Target, a CNP1-like family protein from an unclassified Azonexus: MTNLGRRLIVAALLAYAGVVHVFAEDDEDYRPGGWQEEEVVFPPMPEEKNLKGFFVSAAVDNRYAVDLASISVGKDGVVRYVLVVDTPGGSRNVTYEGMRCETKEKRLYATGRRDGRWVSSRNVDWERIVDTPPRRQHAALFLEYFCPGATLVLDAEEARNALIQGVHPLNRMR

Starting design, a 64-residue minibinder: DIARRKRKAIRQKRQAHIQMRAIVGESEDPEGSYRNPKFRSLFERFQALYDEIEALEAEEAALQ

Predicted complex (target, then binder):
């Protein structure tokens, strides 16, 4: 179907208020091929000076931090970040993760080894974010920092600022 | 229809988010920006769109 046919129909409807709005309204967000994840490139391992701790739950003794230098916001609508979890027993878990505000999902891309190398987790798929043990840290990141009002932060600077301030400004006003 | 309405509401919420951030970025007093009448109007719209999206998601889930 050519643009000529659509233009003729639109021209005929311009004489009617309101109908032009309906006919001229395309679903510009529709993607015929669906969503496609961008290529993932692993960041450098985290440095202590870049770690920013964040609150998860009073019932949990773990310490949770994001590497502020690792944060990116992709055109695919994914915020990506390095998460560091320290247990009371002295164990440290380092993961490179992604989060989709649109679908409320997260994905594990890689786990950091003690020797400083990333081990890819290609077999791990996107998983729904839920606010239940043991996965409360992802709900905290979603609700308080990366997805204010379920809307993705616009860039890495916005995400860093939310973490530095301890809450995203839009959440503070709720 | 639900999916289209949800996508539109998400887009409109993102547009409000962009405008609010622009107001903060142009302000000499970022903490005072929330008292700006235009900012407050955008925030009210942002909250209304959040509620609309939540309602649409509940409707979607009920069809599962």
């Amino acid at each position: 179907m050519t643009n000529l046919g659509r233009r003729l129909i639109v021209a005929a409807l311009l004489a009617y208020a309101g109908v032009v709005h309906v006919f001229a309204e395309d679903d510009e967000d529709y993607r015929p091929g669906g969503w496609q994840e961008e290529e993932v490139v692993f960041p450098p391992m985290p440095e202590e000076k870049n770690l920013k701790g964040f609150f998860v739950s009073a019932a949990v003794d773990n310490r949770y931090a994001v590497d502020l230098a690792s944060i990116s916001v992709g055109k695919d609508g994914v915020v990506r970040y390095v998460l560091v979890v320290d247990t009371p027993g002295g164990s440290r878990n380092v993961t490179y993760e992604g989060m989709r505000c649109e679908t409320k999902e997260k994905r594990l891309y890689a786990t950091g080894r003690r020797d400083g190398r990333w081990v890819s987790s290609r077999n791990v798929d996107w998983e729904r974010i839920v606010d239940t043990p043991p996965r409360r840290q992802h709900a905290a990141l979603f609700l308080e920092y990366f997805c204010p009002g379920a809307t993705l932060v616009l860039d890495a600077e916005e995400a860093r600022n939310a973490l530095i301030q301890g809450v995203h400004p839009l959440n503070r006003m709720r | 229809d639900i999916a289209r309405r949800k996508r539109k509401a998400i887009r409109q919420k993102r547009q409000a988010h962009i405008q609010m951030r622009a107001i903060v970025g142009e302000s000499e007093d970022p903490e005072g920006s929330y008292r700006n009448p235009k900012f407050r109007s955008l925030f009210e719209r942002f909250q209304a769109l959040y509620d609309e999206i939540e309602a649409l998601e509940a409707e979607e889930a009920a069809l599962q």

All structures and binding changes here were computed, and none was measured.

## Variant 1: position 4

The edit was R to M at position 4, in the binder's first helix, where the arginine lay against target D27. The variant was predicted to be the weaker binder and was dropped. It could not be placed reliably on the target. Losing a positive charge near an acidic loop may have mattered in this starting design.

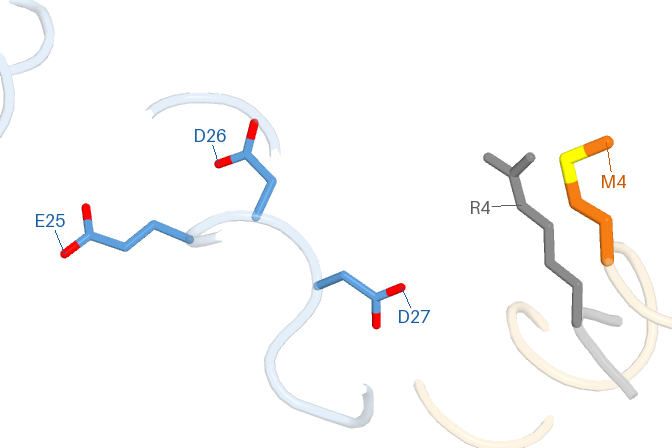
R to M at position 4 near target E25, D26 and D27, with the old side chain gray, the new one orange and target residues blue. Throughout, dashed lines are the polar contacts of just the one model drawn; the discussion ignores those that don't recur across predictions.

## Variant 2: position 21

R to A at position 21 removed a first-helix side chain that touched target L154 and formed salt bridges with D155 and E158. The modelled complex showed impaired binding, and the starting design stayed. No dependable pose emerged. Alanine probably offered neither the reach to cover the leucine nor the charge to pair with the acids.

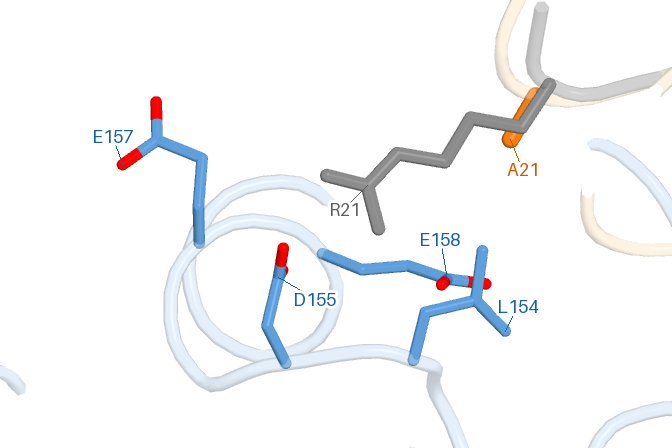
R to A at position 21, with target L154, D155, E157 and E158.

## Variant 3: position 17

The edit was H to Y at position 17, also in the first helix. The histidine touched target T151, L154 and L170 and hydrogen-bonded to E158. The edit seemed to help predicted binding greatly, and this became the working design.

Tyrosine kept those contacts, extended to target P148 and V153, and added a hydrogen bond to H168. Its larger ring likely filled a mostly nonpolar pocket while its hydroxyl reached polar partners. Binder K13 also gained a hydrogen bond to the target's A150 backbone, although binder I18 lost target L154 and binder R21 lost its bridge to D155.

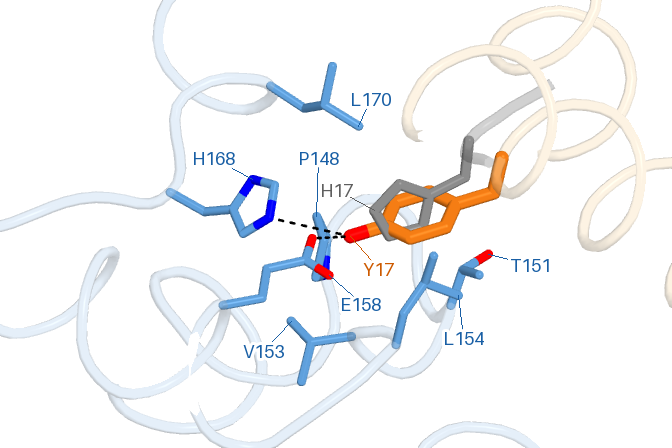
H to Y at position 17, with target P148, T151, V153, L154, E158, H168 and L170.

## Variant 4: position 50

Y to F at position 50, in the third helix, took the hydroxyl off a ring resting on target G149 and A150. Predicted binding stayed level, and the edit was not kept. Phenylalanine covered the same residues, suggesting that the hydroxyl had contributed little.

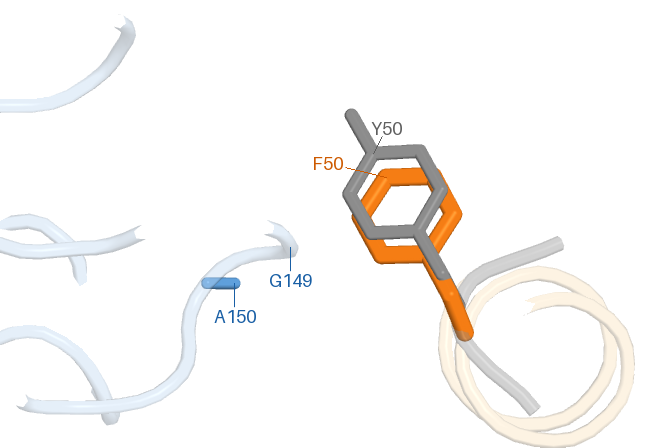
Y to F at position 50, with target G149 and A150.

## Variant 5: positions 13 and 50

The edits were K to E at position 13 and Y to E at position 50. The lysine hydrogen-bonded to target T151 and the backbone of G149 and A150, which the tyrosine also touched. The calculation suggested far poorer binding, and both edits were discarded.

The binder's placement became uncertain. Glutamate cannot donate hydrogen bonds to backbone carbonyls as lysine can, and it is a poor substitute for an aromatic surface. Either edit could have been responsible.

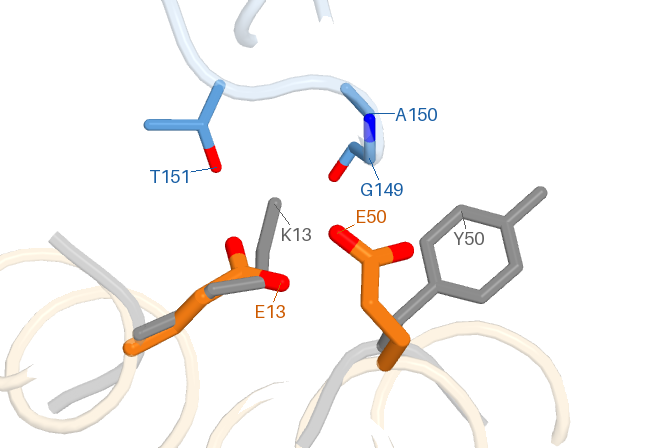
Y to E at position 50 and K to E at position 13, laid onto the earlier design's pose, with target G149, A150 and T151.

## Variant 6: position 39

F to G at position 39 removed a third-helix ring that lay against target M173. This variant was predicted to bind more weakly than the working design and was set aside. Glycine made no lasting contact, so nonpolar cover for the methionine was probably lost. It may also have loosened the helix.

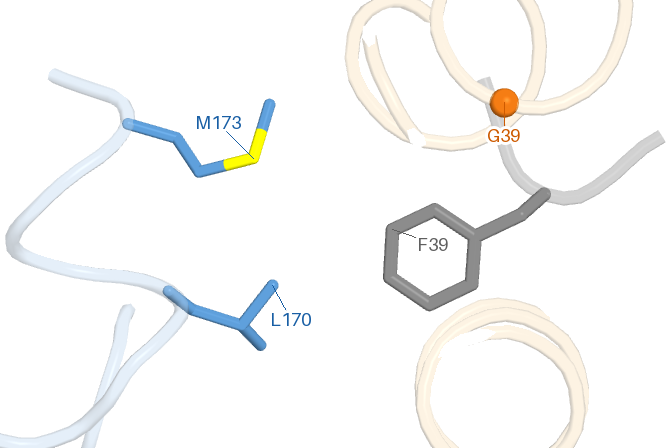
F to G at position 39, with target L170 and M173.

## Variant 7: positions 17 and 35

Y to H at position 17 came with R to A at position 35. The tyrosine occupied the pocket between target P148, L154 and L170, while the second-helix arginine had no regular partner on the target. The complex showed greatly impaired binding in the prediction, and neither edit was kept.

Histidine retained only target T151, L154 and the hydrogen bond to E158, and A35 stayed off the target. Undoing the earlier gain at position 17 was the likely cause.

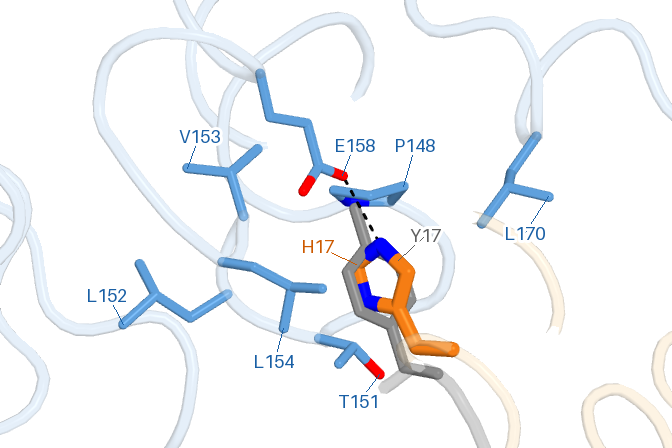
Y to H at position 17, with target P148, T151, L152, V153, L154, E158 and L170.

## Variant 8: positions 17 and 30

Y to H at position 17 was paired with P to A at position 30, replacing the pocket tyrosine and a second-helix proline that did not engage the target. The pair seemed to hurt predicted binding badly and was dropped.

Histidine held target L170 this time but again missed P148, V153 and H168, and A30 found no partner. Similar losses with different companion edits pointed to the missing tyrosine.

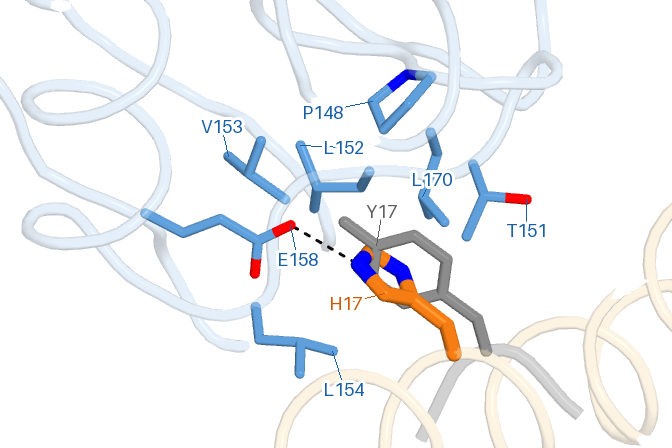
Y to H at position 17, shown among target P148, T151, L152, V153, L154, E158 and L170.

## Variant 9: positions 30 and 50

The edits were P to W at position 30 and Y to F at position 50. The proline made no consistent contact, and the tyrosine covered target G149 and A150. Predicted binding rose, and both edits entered the working design.

Tryptophan reached target H168, P169 and L170, while F50 kept the old contacts. The binder shifted, bringing its I18 against target L154 and its E31 against M173. Since the edit at position 50 had been neutral alone, the gain probably came from the broad indole ring covering more of the target.

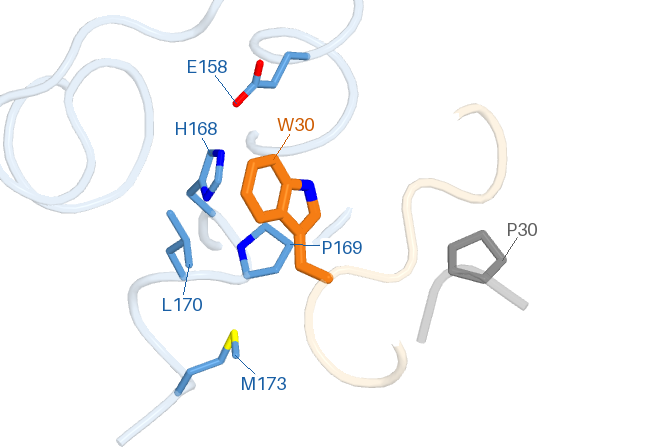
P to W at position 30, with the old binder laid onto the new pose, near target E158, H168, P169, L170 and M173.

## Variant 10: positions 43 and 50

F to H at position 43 and F to L at position 50 replaced third-helix rings, the first touching target L170 and M173, the second G149 and A150. The calculation suggested essentially unchanged binding, and the working design stood. H43 kept only M173 and L50 only G149. The contacts did not explain why these losses cost so little.

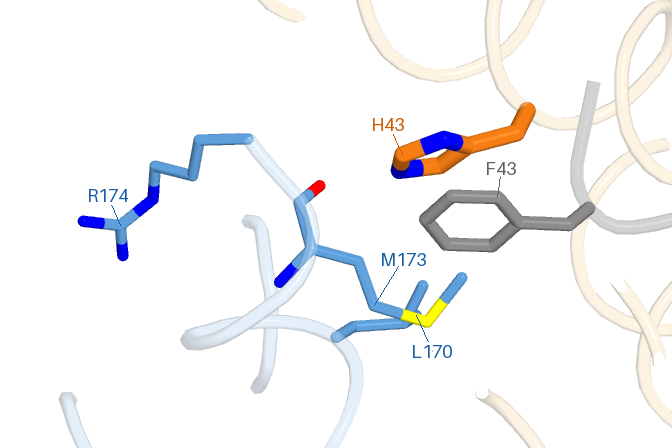
F to H at position 43, with target L170, M173 and R174.

## Variant 11: positions 20 and 28

The edits were M to S at position 20 and E to Q at position 28. The first-helix methionine grazed target L170, and the loop glutamate grazed N161. The variant was predicted to be neither stronger nor weaker and was not adopted. In a shifted pose, S20 lost contact and Q28 settled against N161. Both old contacts had been marginal, so little may have been at stake.

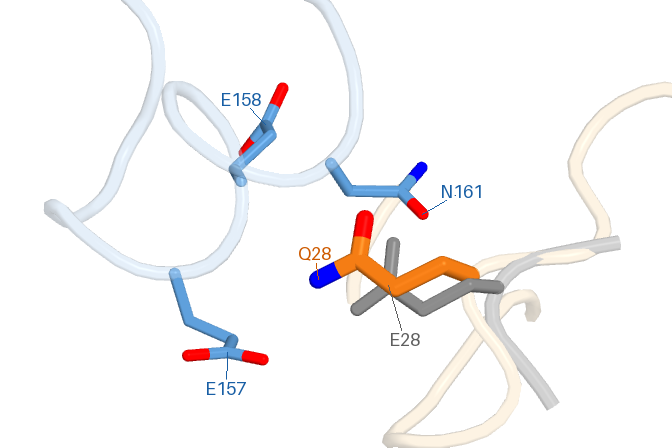
E to Q at position 28, with target E157, E158 and N161.

## Variant 12: positions 7 and 31

R to K at position 7 came with E to R at position 31. The arginine brushed target Y30, while the glutamate touched M173 and formed a salt bridge with R172. The modelled complex showed about the same binding, and neither edit was retained. K7 was out of contact, and R31 hydrogen-bonded to the target's R172 backbone, perhaps compensating for the lost bridge.

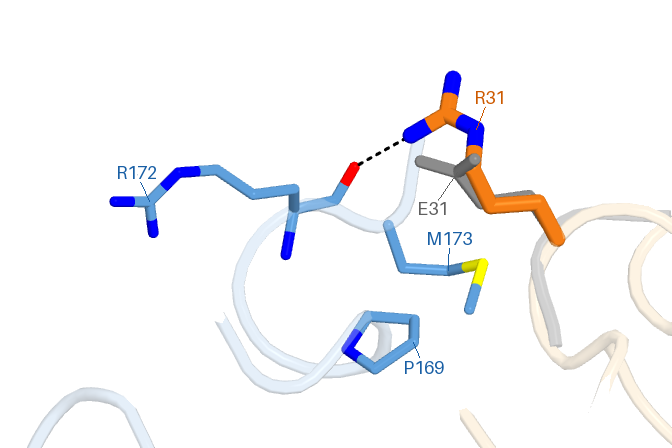
E to R at position 31, with target P169, R172 and M173.

## Variant 13: positions 47 and 53

The edits, both in the third helix, were Q to F at position 47 and I to V at position 53. The glutamine only just reached target R174, and the isoleucine was clear of the target. The pair seemed to help predicted binding and was carried forward.

F47 lay against target L170 and R174, while V53 remained out of contact. An aromatic ring suits both leucine and the flat end of arginine, making F47 the likelier contributor, although it was never tested alone.

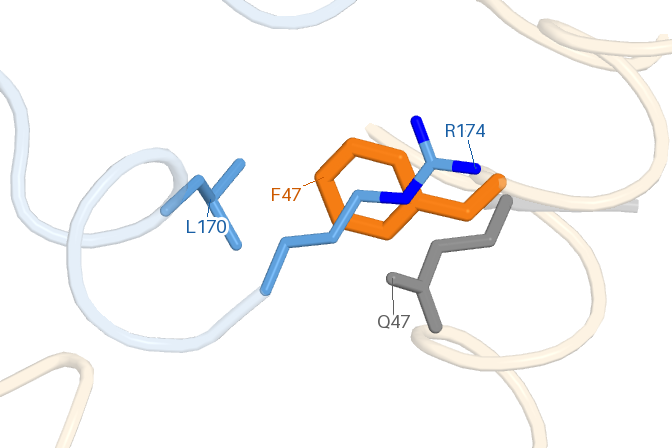
Q to F at position 47, with target L170 and R174.

## Variant 14: positions 17 and 50

Y to R at position 17 was combined with F to L at position 50. The tyrosine filled its pocket, and the phenylalanine now touched target R174 as well as G149 and A150. Predicted binding dropped sharply, and the working design was unchanged.

R17 formed a salt bridge with target E158 but lost P148, V153, L154 and H168, and L50 kept only G149. Leucine had been tolerated in an earlier pair, so the larger problem was probably that a charge pair could not replace the ring's fit.

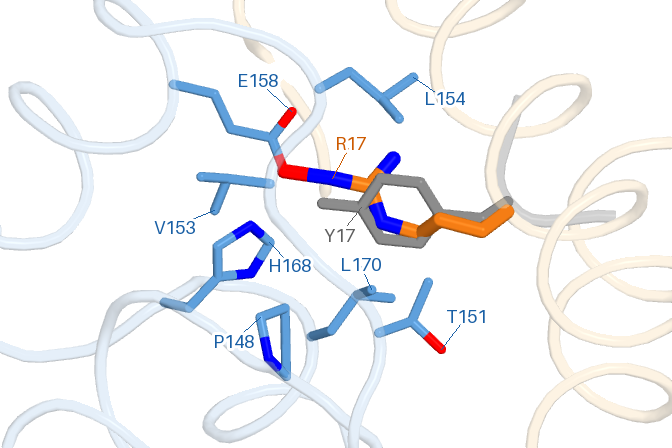
Y to R at position 17, with target P148, T151, V153, L154, E158, H168 and L170.

## Variant 15: position 28

E to G at position 28 removed a loop side chain that hydrogen-bonded to target N161. The calculation suggested no real change in binding, and the edit was left out. Glycine made no replacement contact, implying that the bond was worth little.

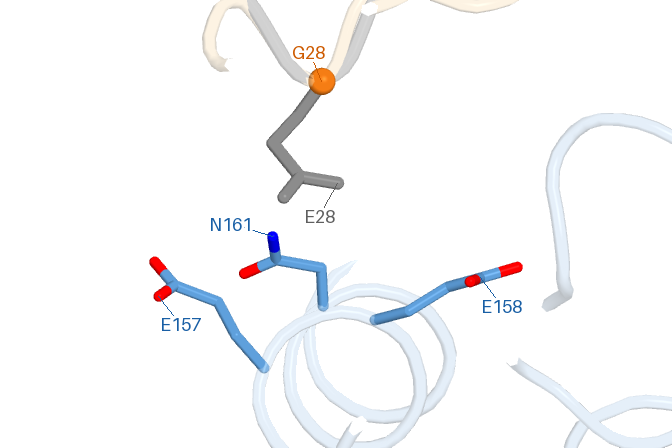
E to G at position 28, with target E157, E158 and N161.

## Variant 16: positions 8 and 46

The edits were K to R at position 8 and F to Y at position 46. The lysine had no stable target contact, and the third-helix phenylalanine sat against target P148, G149 and T151. The variant was predicted to be the weaker binder and was discarded.

R8 stayed off the target. Y46 gained hydrogen bonds to T151 and the P148 backbone but no longer packed against that proline. These bonds may not have repaid the cost of taking a hydroxyl out of water, though the edits were not separated.

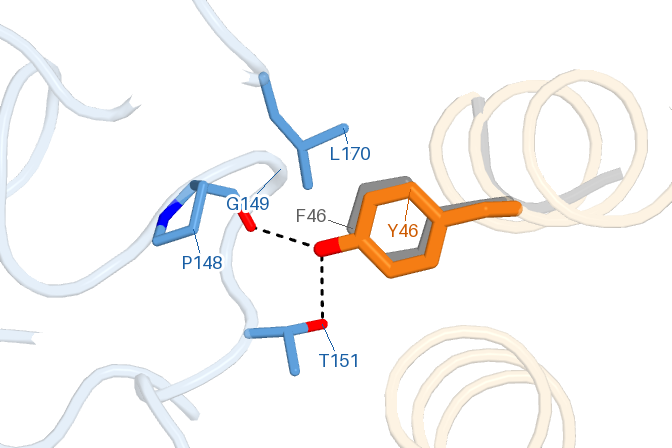
F to Y at position 46, with target P148, G149, T151 and L170.

## Variant 17: position 28

E to T at position 28 shortened the side chain hydrogen-bonded to target N161. The complex showed unchanged binding in the prediction, so glutamate stayed. Threonine only skimmed N161. With glutamine and glycine also tolerated, this position appeared permissive.

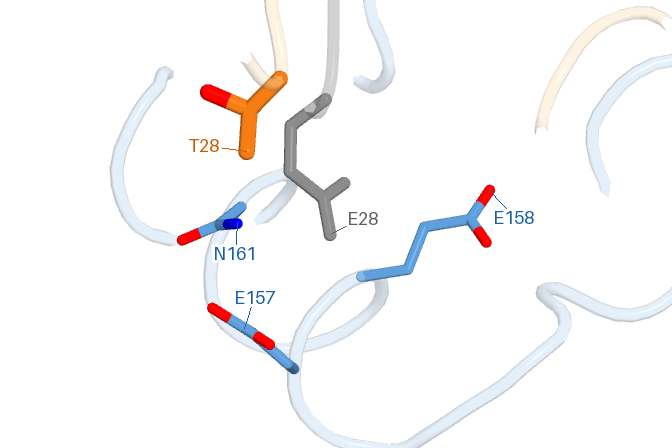
E to T at position 28, with target E157, E158 and N161.

## Variant 18: positions 17 and 39

Y to E at position 17 came with F to L at position 39. The tyrosine hydrogen-bonded to target E158 and H168 from its pocket, and the phenylalanine touched M173. The pair seemed to hurt predicted binding severely and was rejected.

No trustworthy pose was found. Glutamate would put a negative charge among nonpolar residues and beside target E158, a plausible cause, although L39 may have contributed.

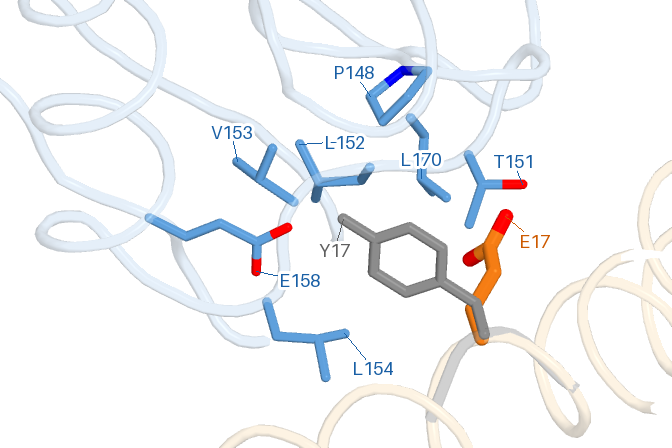
Y to E at position 17, laid onto the earlier design's pose, with target P148, T151, L152, V153, L154, E158 and L170.

## Variant 19: positions 4 and 34

The edits were R to E at position 4 and Y to F at position 34. The arginine touched target D27, and the second-helix tyrosine touched M173. Predicted binding held level, and neither edit was kept.

E4 left the target, while F34 maintained its contact. Since methionine at position 4 had been unfavorable at the start, the improved interface may have come to depend less on that arginine.

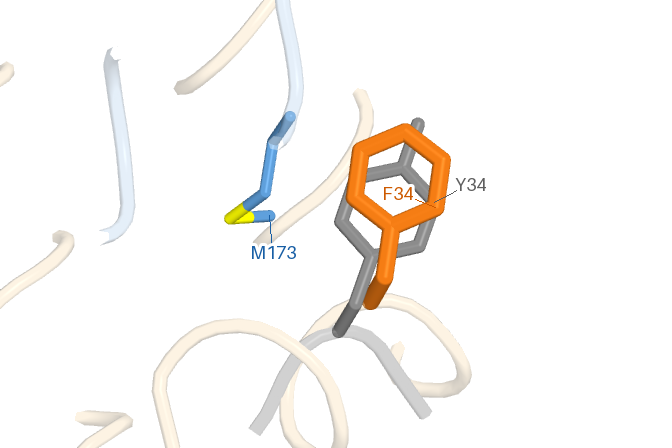
Y to F at position 34, with target M173.

## The final design

The best design was variant 13, which carried Y17, W30, F47, F50 and V53 and was predicted to bind far better than the start, with a confidently modelled interface.

Final sequence: DIARRKRKAIRQKRQAYIQMRAIVGESEDWEGSYRNPKFRSLFERFFALFDEVEALEAEEAALQ

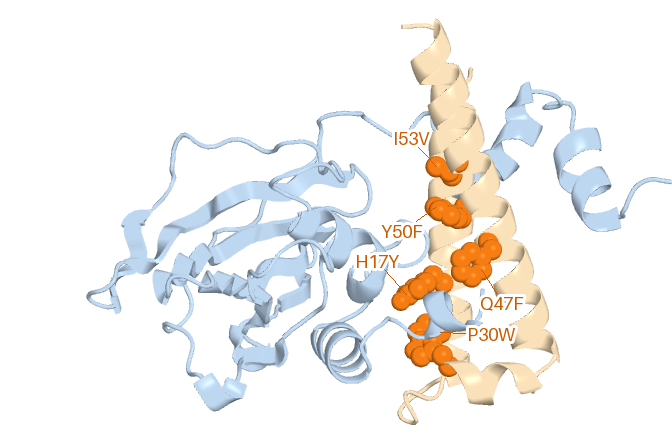
The final complex, with the target pale blue, the binder pale orange and the side chains that differ from the start as orange spheres.

## What this target wants

The predictions favored aromatic cover of the target's loop from P148 to L154 and its stretch from H168 to R174. Binder position 17 mattered most clearly, with tyrosine filling the pocket and hydrogen-bonding to target E158 and H168. Tryptophan at position 30 and, less certainly, phenylalanine at 47 extended the cover around target L170. Phenylalanine was also preferred at 39, against target M173, and tentatively over tyrosine at 46.

Around this core, the predictions favored binder R21 beside target D155 and E158, and probably a hydrogen-bond donor such as K13 facing the loop backbone. Position 50 accepted either tyrosine or phenylalanine, and position 28 was permissive. Positions 7, 20, 31, 34 and 43 tolerated the paired edits tried, as did position 4 once the interface had improved.

The changes to avoid, on these predictions, were histidine or a charged residue at position 17, stripping the side chain from 21 or 39, and placing glutamates at 13 and 50 together.